Nanobody replacements against a bacterial DUF3471 domain-containing protein

A tryptophan, set beside a tyrosine in a loop, marks the site studied on this bacterial DUF3471 domain-containing protein. The sequence used may be just one domain of it. All structures and outcomes here come from a prediction model rather than from measurement, so real binding may differ.

Target: LPTYAGTYDSAYWGPATISATESGLILTIGPARREYPLRHWEGDTFAFDPSGENAPPGSVSSARFADGTLTIDYFDENGLGTFTRGN

Starting nanobody: QVQLVETGGGLVQAGGSLRLSCVASGGSISGYIVGWFRQAPGKERDFVAGIRPDGDGAYYQDSVKGRFTISRDNAKNTVYLQMNSLKPEDTAVYYCKADDFRFNRGGRPYSVWGRGTLVTVSS

Predicted complex (target, then binder):
Amino acid sequence: LPTYAGTYDSAYWGPATISATESGLILTIGPARREYPLRHWEGDTFAFDPSGENAPPGSVSSARFADGTLTIDYFDENGLGTFTRGN
Amino acid sequence: QVQLVETGGGLVQAGGSLRLSCVASGGSISGYIVGWFRQAPGKERDFVAGIRPDGDGAYYQDSVKGRFTISRDNAKNTVYLQMNSLKPEDTAVYYCKADDFRFNRGGRPYSVWGRGTLVTVSS
């Protein structure tokens, strides 16, 4: 539960923040600090519905946690989509 | 629509230097993350260096740290890759990529690629 919450950093993309709330986990990402509720999918994998100019309605991205990292599918096209929790 | 054109490629001796430019048109890239990638024959396109828009610093692949420097000049809508101490293994087509991650694109970045410029490093 609280093991997921925190700030995860990508040297390329910048920070992504995971907050634990009454309703579950919230992903905050991007310069506009957009918030995306995470839906549990399986194990340490969650999903969220991106929105905006590049993500059509119904689009879904994964968010996978592993060993202090967070990998977000829509940011991973060139292998740069893994964010690392700071010490 | 933003378009990117790479220039500055060419043939150079090992130990030499080249400066690549990624010139943007059709819109400002001052708010974009810009990355340089390279593709050697028969290999996948690999990350080389990236720079964030607000001066949060540059990020480099380990094999080029200390030899390559990425920089941006927003007045010229251009990002540079200074390549020093070139080695034959640096031979590749170099591509720039601009990632717009500003406005309502928090969940998925908008990305544009250049067409590439060939760098050949001879021994």

Numbering runs sequentially along each chain, with no antibody scheme. At the start, the binder's I33 and D99 meet the target's Y12 and W13, and its R52 and Y59 reach target A11. Framework residues F37 and F47 cover target L80, while CDR3 stretches toward the target's helical Y74 and F75. Replacements always refer to the binder.

F101P/R102E/R105P, all in CDR3, is predicted to stabilize the complex. P101 keeps only target P31 of the phenylalanine's partners, but E102 now lies against target P31 and A32 and hydrogen-bonds to the A32 backbone. P105 trades a salt bridge with target E53 for a backbone bond to target S59. The pose shifts, bringing binder F103 onto the target's Y36, F48 and P50. The prolines may favor a loop shape that reaches this hydrophobic patch, though no replacement is isolated. This design becomes the running best.

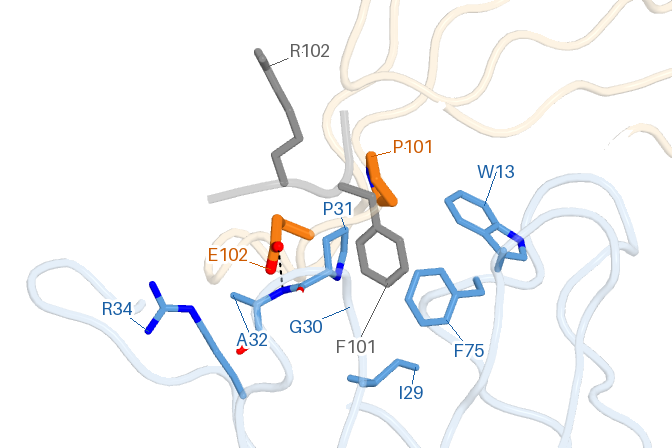
F101P and R102E near target W13, P31, A32 and R34, with old side chains gray, new ones orange and target residues blue. Each close-up shows one of several predicted models, with close polar atoms joined by dashes; some don't hold up in repeat predictions, and the text doesn't count them.

G35R/Y59R/E102L scores far below the running best. The model cannot place the binder with confidence, so there are no new contacts to read. G35 in CDR1 sits just off target Y12, where arginine may not fit, and leucine at 102 cannot make a side-chain hydrogen bond to target A32.

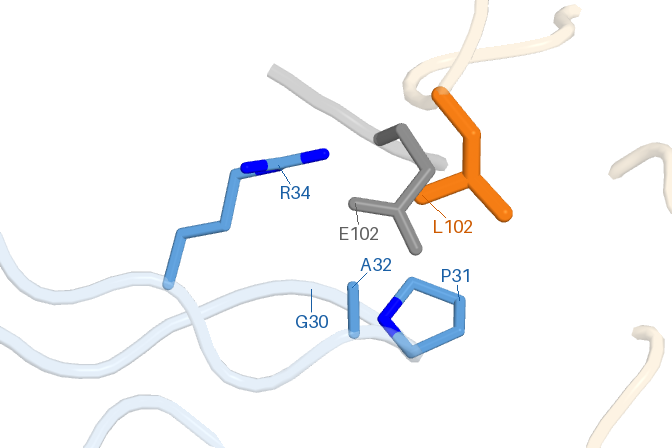
E102L, laid onto the earlier design's pose, near target G30, P31, A32 and R34.

R52Y/F103M leaves computed binding about level. In CDR2, Y52 keeps the arginine's bond to the target A11 backbone and adds bonds at S10 and G14. M103 covers the same patch as phenylalanine and also reaches target F75. Both substitutes seem able to do the old jobs, but neither is carried forward.

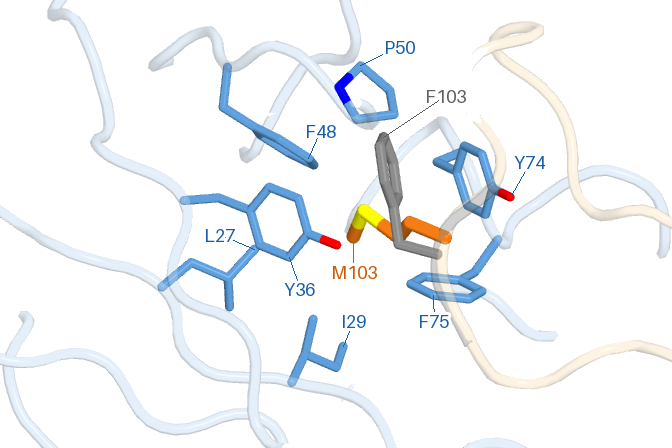
F103M among target Y36, F48, P50, Y74 and F75.

With G35L/Y59N/D99S, computed binding goes down sharply. Again no reliable pose emerges. The design removes the binder's Y59 ring from target A11 and the aspartate that bonds to target Y12. It also puts another large side chain at 35, which suggests crowding without establishing it.

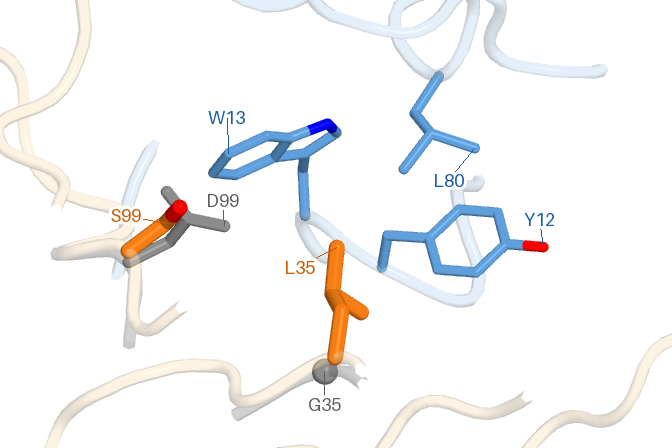
D99S and G35L beside target Y12, W13 and L80.

R52L/D100S/P105V is less likely to bind, by the model. Leucine cannot offer arginine's hydrogen bond to the target A11 backbone and only grazes A11 and Y12. S100, like the aspartate, hardly reaches target W13. V105 gains a backbone bond and packing at target S51, but binder E102 loses its bond to target A32. The lost polar anchors plausibly outweigh the gain.

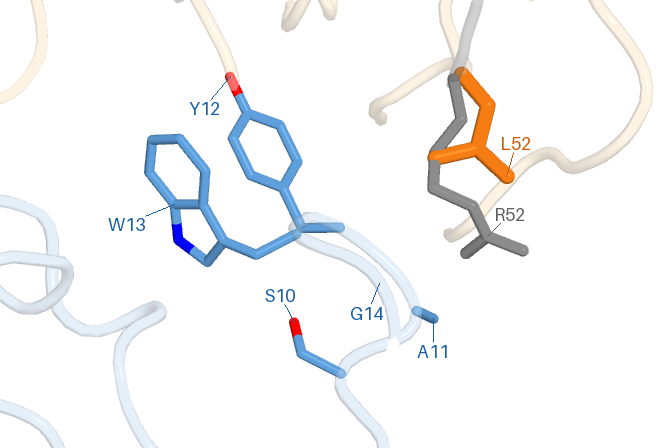
R52L beside the target stretch from S10 to G14.

D99S/F103W is predicted to destabilize the complex greatly. The contacts do not explain this: S99 still bonds to target Y12 and rests on Y12 and W13, W103 keeps the phenylalanine's partners, and binder K97 gains a salt bridge with target E77. The lost charge or the larger ring could be responsible.

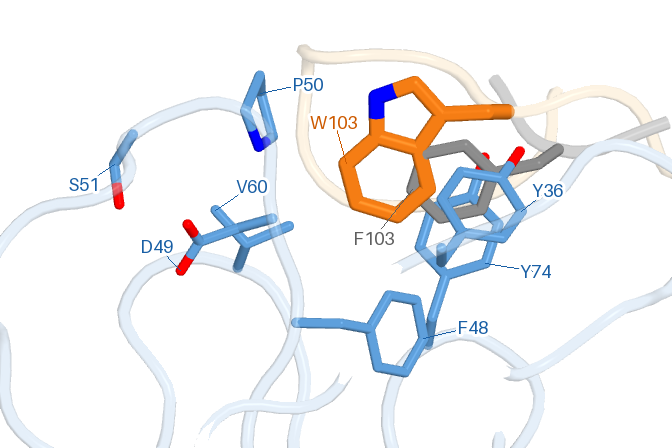
F103W among target Y36, F48, P50 and Y74.

S28T/P101E/G106S scores below the running best. Binder position 28 stays clear of the target, E101 meets target P31 as proline did, and S106 loses a faint touch on target S59. Binder R52 moves its backbone bonding from target A11 to Y12 and W13. Since proline and glycine strongly influence backbone shape, the cost may lie in CDR3 conformation.

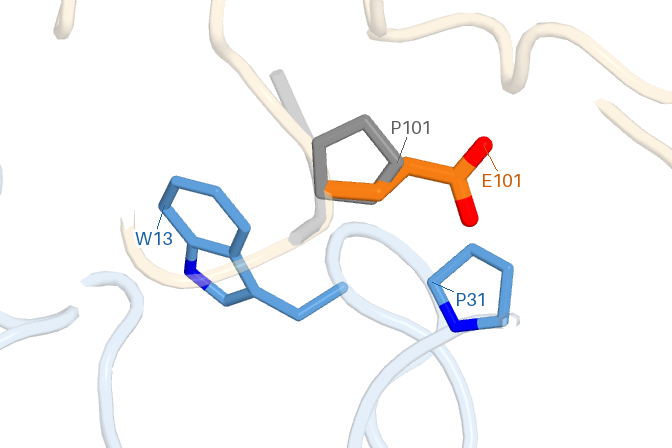
P101E near target W13 and P31.

Computed binding goes down with Y59R/F103L/P105T. R59 gains a salt bridge to target D9 and a bond to the S10 backbone, but the pose shifts. L103 leaves the target's Y36, F48 and P50, T105 lacks the backbone bond to target S59, and binder R52 loses its hold on target A11 and Y12. The new polar contacts apparently cannot pay for these losses.

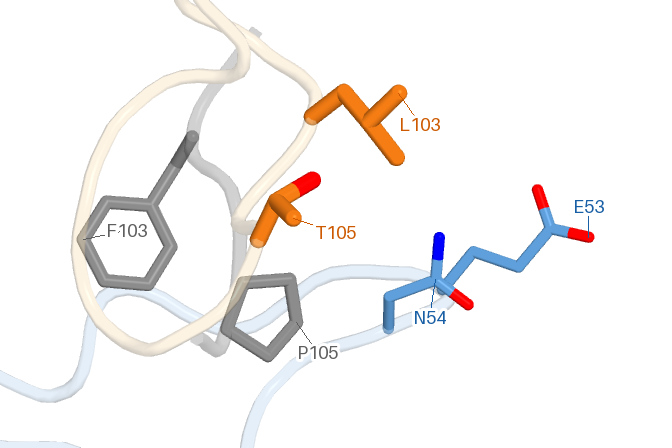
F103L and P105T near target E53 and N54, with the old binder laid onto the new pose.

I33V/N104S/R108K is more likely to bind, by the model. In CDR1, the smaller V33 keeps target Y12 and lets go of W13. S104 and K108 both retain backbone bonds to target Y74, while the serine adds a hydrogen bond to that tyrosine and the lysine forms a salt bridge with target E77. Binder R52 also gains contacts with target S10 and A11. Better polar pairing around Y74 is a plausible cause, and all three replacements pass into the new running best.

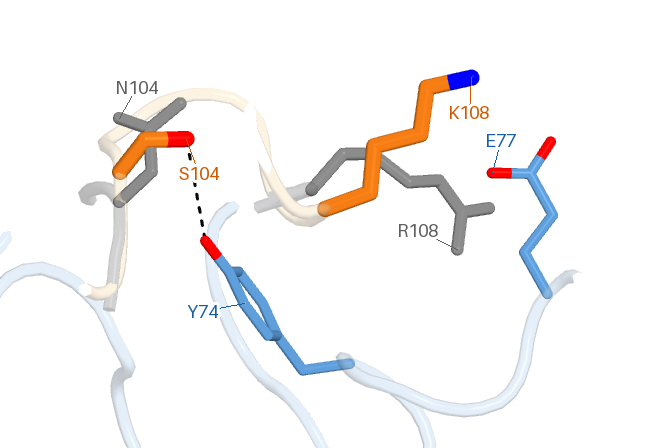
N104S and R108K beside target Y74 and E77.

D99G/D100N/P105G scores far below the running best. Glycine at 99 removes the side chain that bonds to target Y12 and lies against Y12 and W13. N100 only brushes the target's aromatic rings, G105 makes no lasting contact, and binder S104 loses its backbone bond to target Y74. Besides removing an anchor, the added glycines may loosen CDR3.

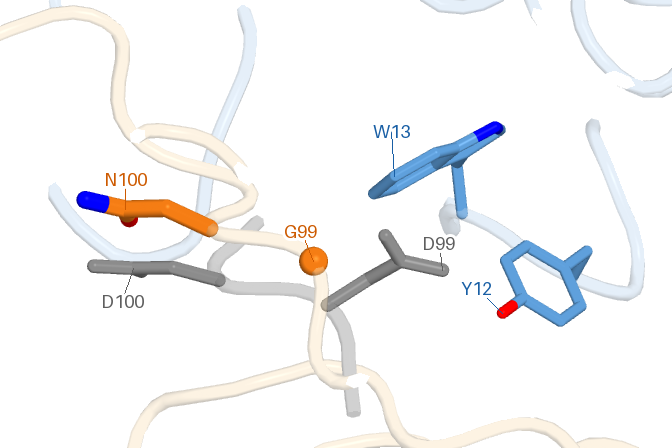
D99G and D100N near target Y12 and W13.

Y59W/G107E is predicted to destabilize the complex. The larger W59 ring adds target Y12 to its contact with A11, while E107 remains at the fringe of target Y74. Binder K108 gains packing on target E77 but loses its backbone bond to Y74, so replacing the neighboring glycine may disturb the loop.

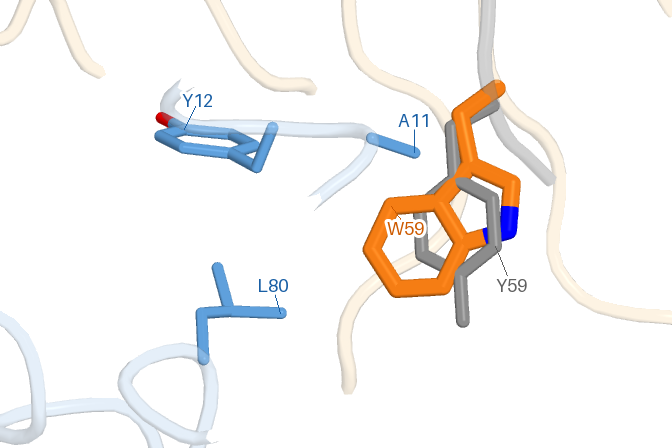
Y59W near target A11, Y12 and L80.

V33I/G35A/Y59V makes little difference to computed binding. I33 regains target W13, and both A35 and V59 settle against target Y12. In exchange, binder F37 loses target L80 and binder R52 loses its bond to target S10. Position 35 appears to have room for a methyl group, but the running best is unchanged.

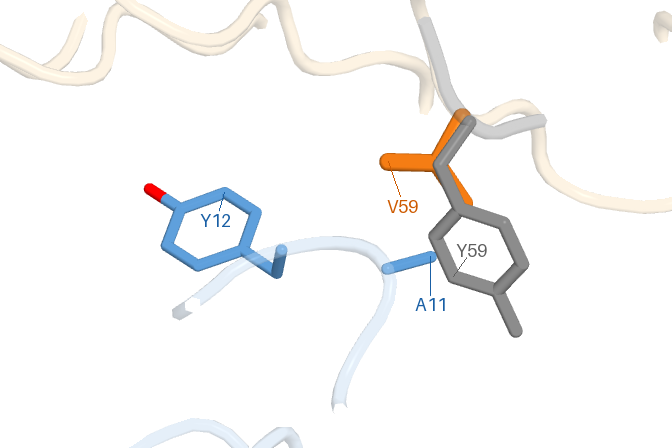
Y59V beside target A11 and Y12.

P105N/K108F is less likely to bind, by the model. Neither new residue holds a steady contact. The lysine's salt bridge to target E77 and backbone bond to Y74 disappear, as does binder S104's backbone bond to Y74. New salt bridges, from binder K97 to target E77 and binder E102 to target R34, seem not to make up for that.

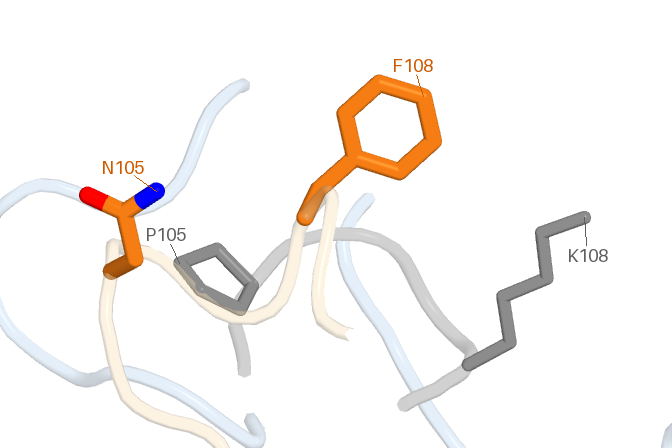
K108F and P105N, with the old binder laid onto the new pose and no target residue close enough to draw.

With P101F/F103I/S104N, computed binding goes down steeply. F101 spreads over target W13, I29, G30 and P31, but binder E102 loses its packing on P31. I103 keeps most of the hydrophobic patch while giving up target I29 and F75, and N104 retains only the backbone bond to target Y74. Two of these replacements undo parts of earlier gains, hinting that P101 or S104 matters more than the extra ring contacts.

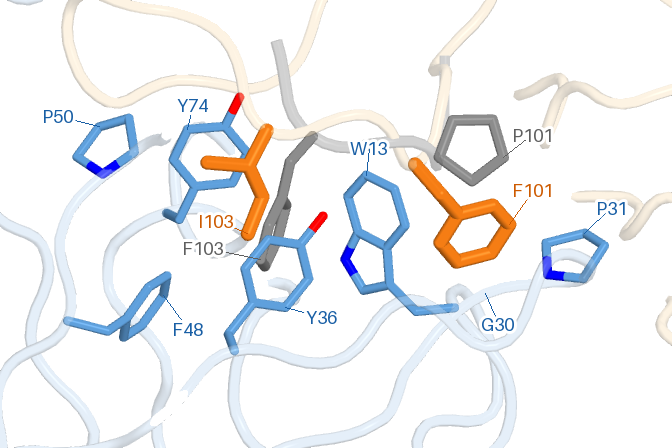
F103I and P101F near target W13, P31, Y36, F48 and Y74.

F103I/P109L is predicted to stabilize the complex. Here I103 loses target I29 but keeps Y36, F48, P50, Y74 and F75. L109 stays on target W13 and Y74, releases F75 and gains a backbone bond to Y74, perhaps because leucine has the amide hydrogen that proline lacks. Binder E102 gains a salt bridge to target R34, although R52 and D99 each lose some contact. F103I is therefore unlikely to explain the previous design's drop alone. Both replacements join the running best.

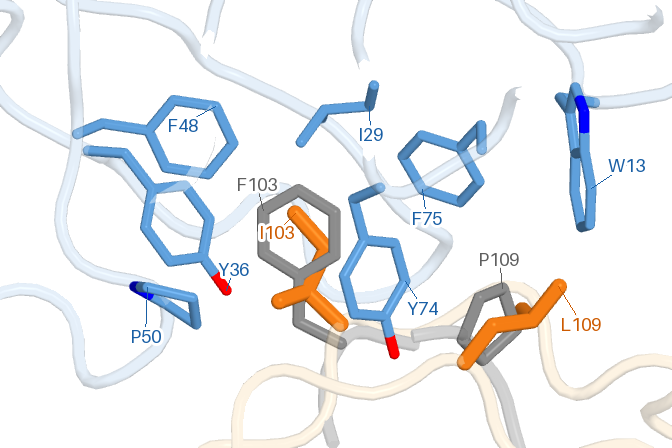
F103I and P109L among target W13, Y36, F48, P50, Y74 and F75.

R52V/G107W/Y110S scores far below the running best. V52 gives up the bond to the target A11 backbone and the packing on Y12 and G14. W107 finds target P50, P56 and S59, and S110 stays marginal to target Y74, but binder L109 loses its backbone bond to Y74. Once more, added hydrophobic contact seems a poor exchange for hydrogen bonds.

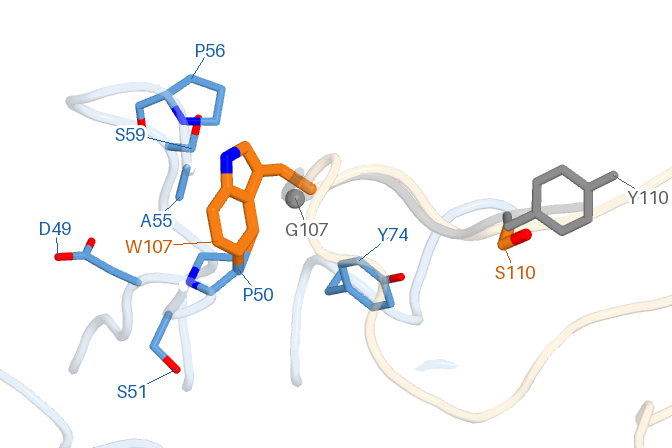
G107W and Y110S near target P50, P56, S59 and Y74.

The best design overall carries I33V/F101P/R102E/F103I/N104S/R105P/R108K/P109L. It scores far above the start, with a confidently predicted interface.

Final nanobody: QVQLVETGGGLVQAGGSLRLSCVASGGSISGYVVGWFRQAPGKERDFVAGIRPDGDGAYYQDSVKGRFTISRDNAKNTVYLQMNSLKPEDTAVYYCKADDPEISPGGKLYSVWGRGTLVTVSS

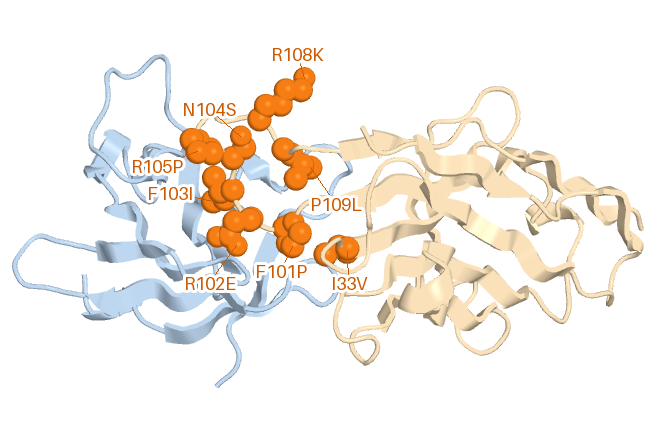
The final complex, with the target pale blue, the binder pale orange and side chains that differ from the start as orange spheres.

The predictions favor a binder that holds the target's Y12 and W13 loop while CDR3 covers the patch formed by target Y36, F48, P50, Y74 and F75. At the loop, they favor aspartate at binder 99, valine or isoleucine at 33, glycine or alanine at 35, and a side chain at 52 that can hydrogen-bond to the target backbone, such as arginine or tyrosine. On the patch, isoleucine, phenylalanine or methionine can serve at binder 103. Binder E102 pairs with target A32 and R34, and S104, K108 and L109 make backbone bonds to target Y74. The framework's F37 and F47 cover target L80, while binder K97 bonds to target N78.

The predictions also favor keeping the binder's P101, P105 and G107, possibly for loop shape. They argue against bulk at 35, aliphatic residues at 52, replacing D99, and changes that cost the backbone bonds to target Y74. Because every design combines replacements, each preference is an inference, and extra contacts alone are a poor guide to predicted binding.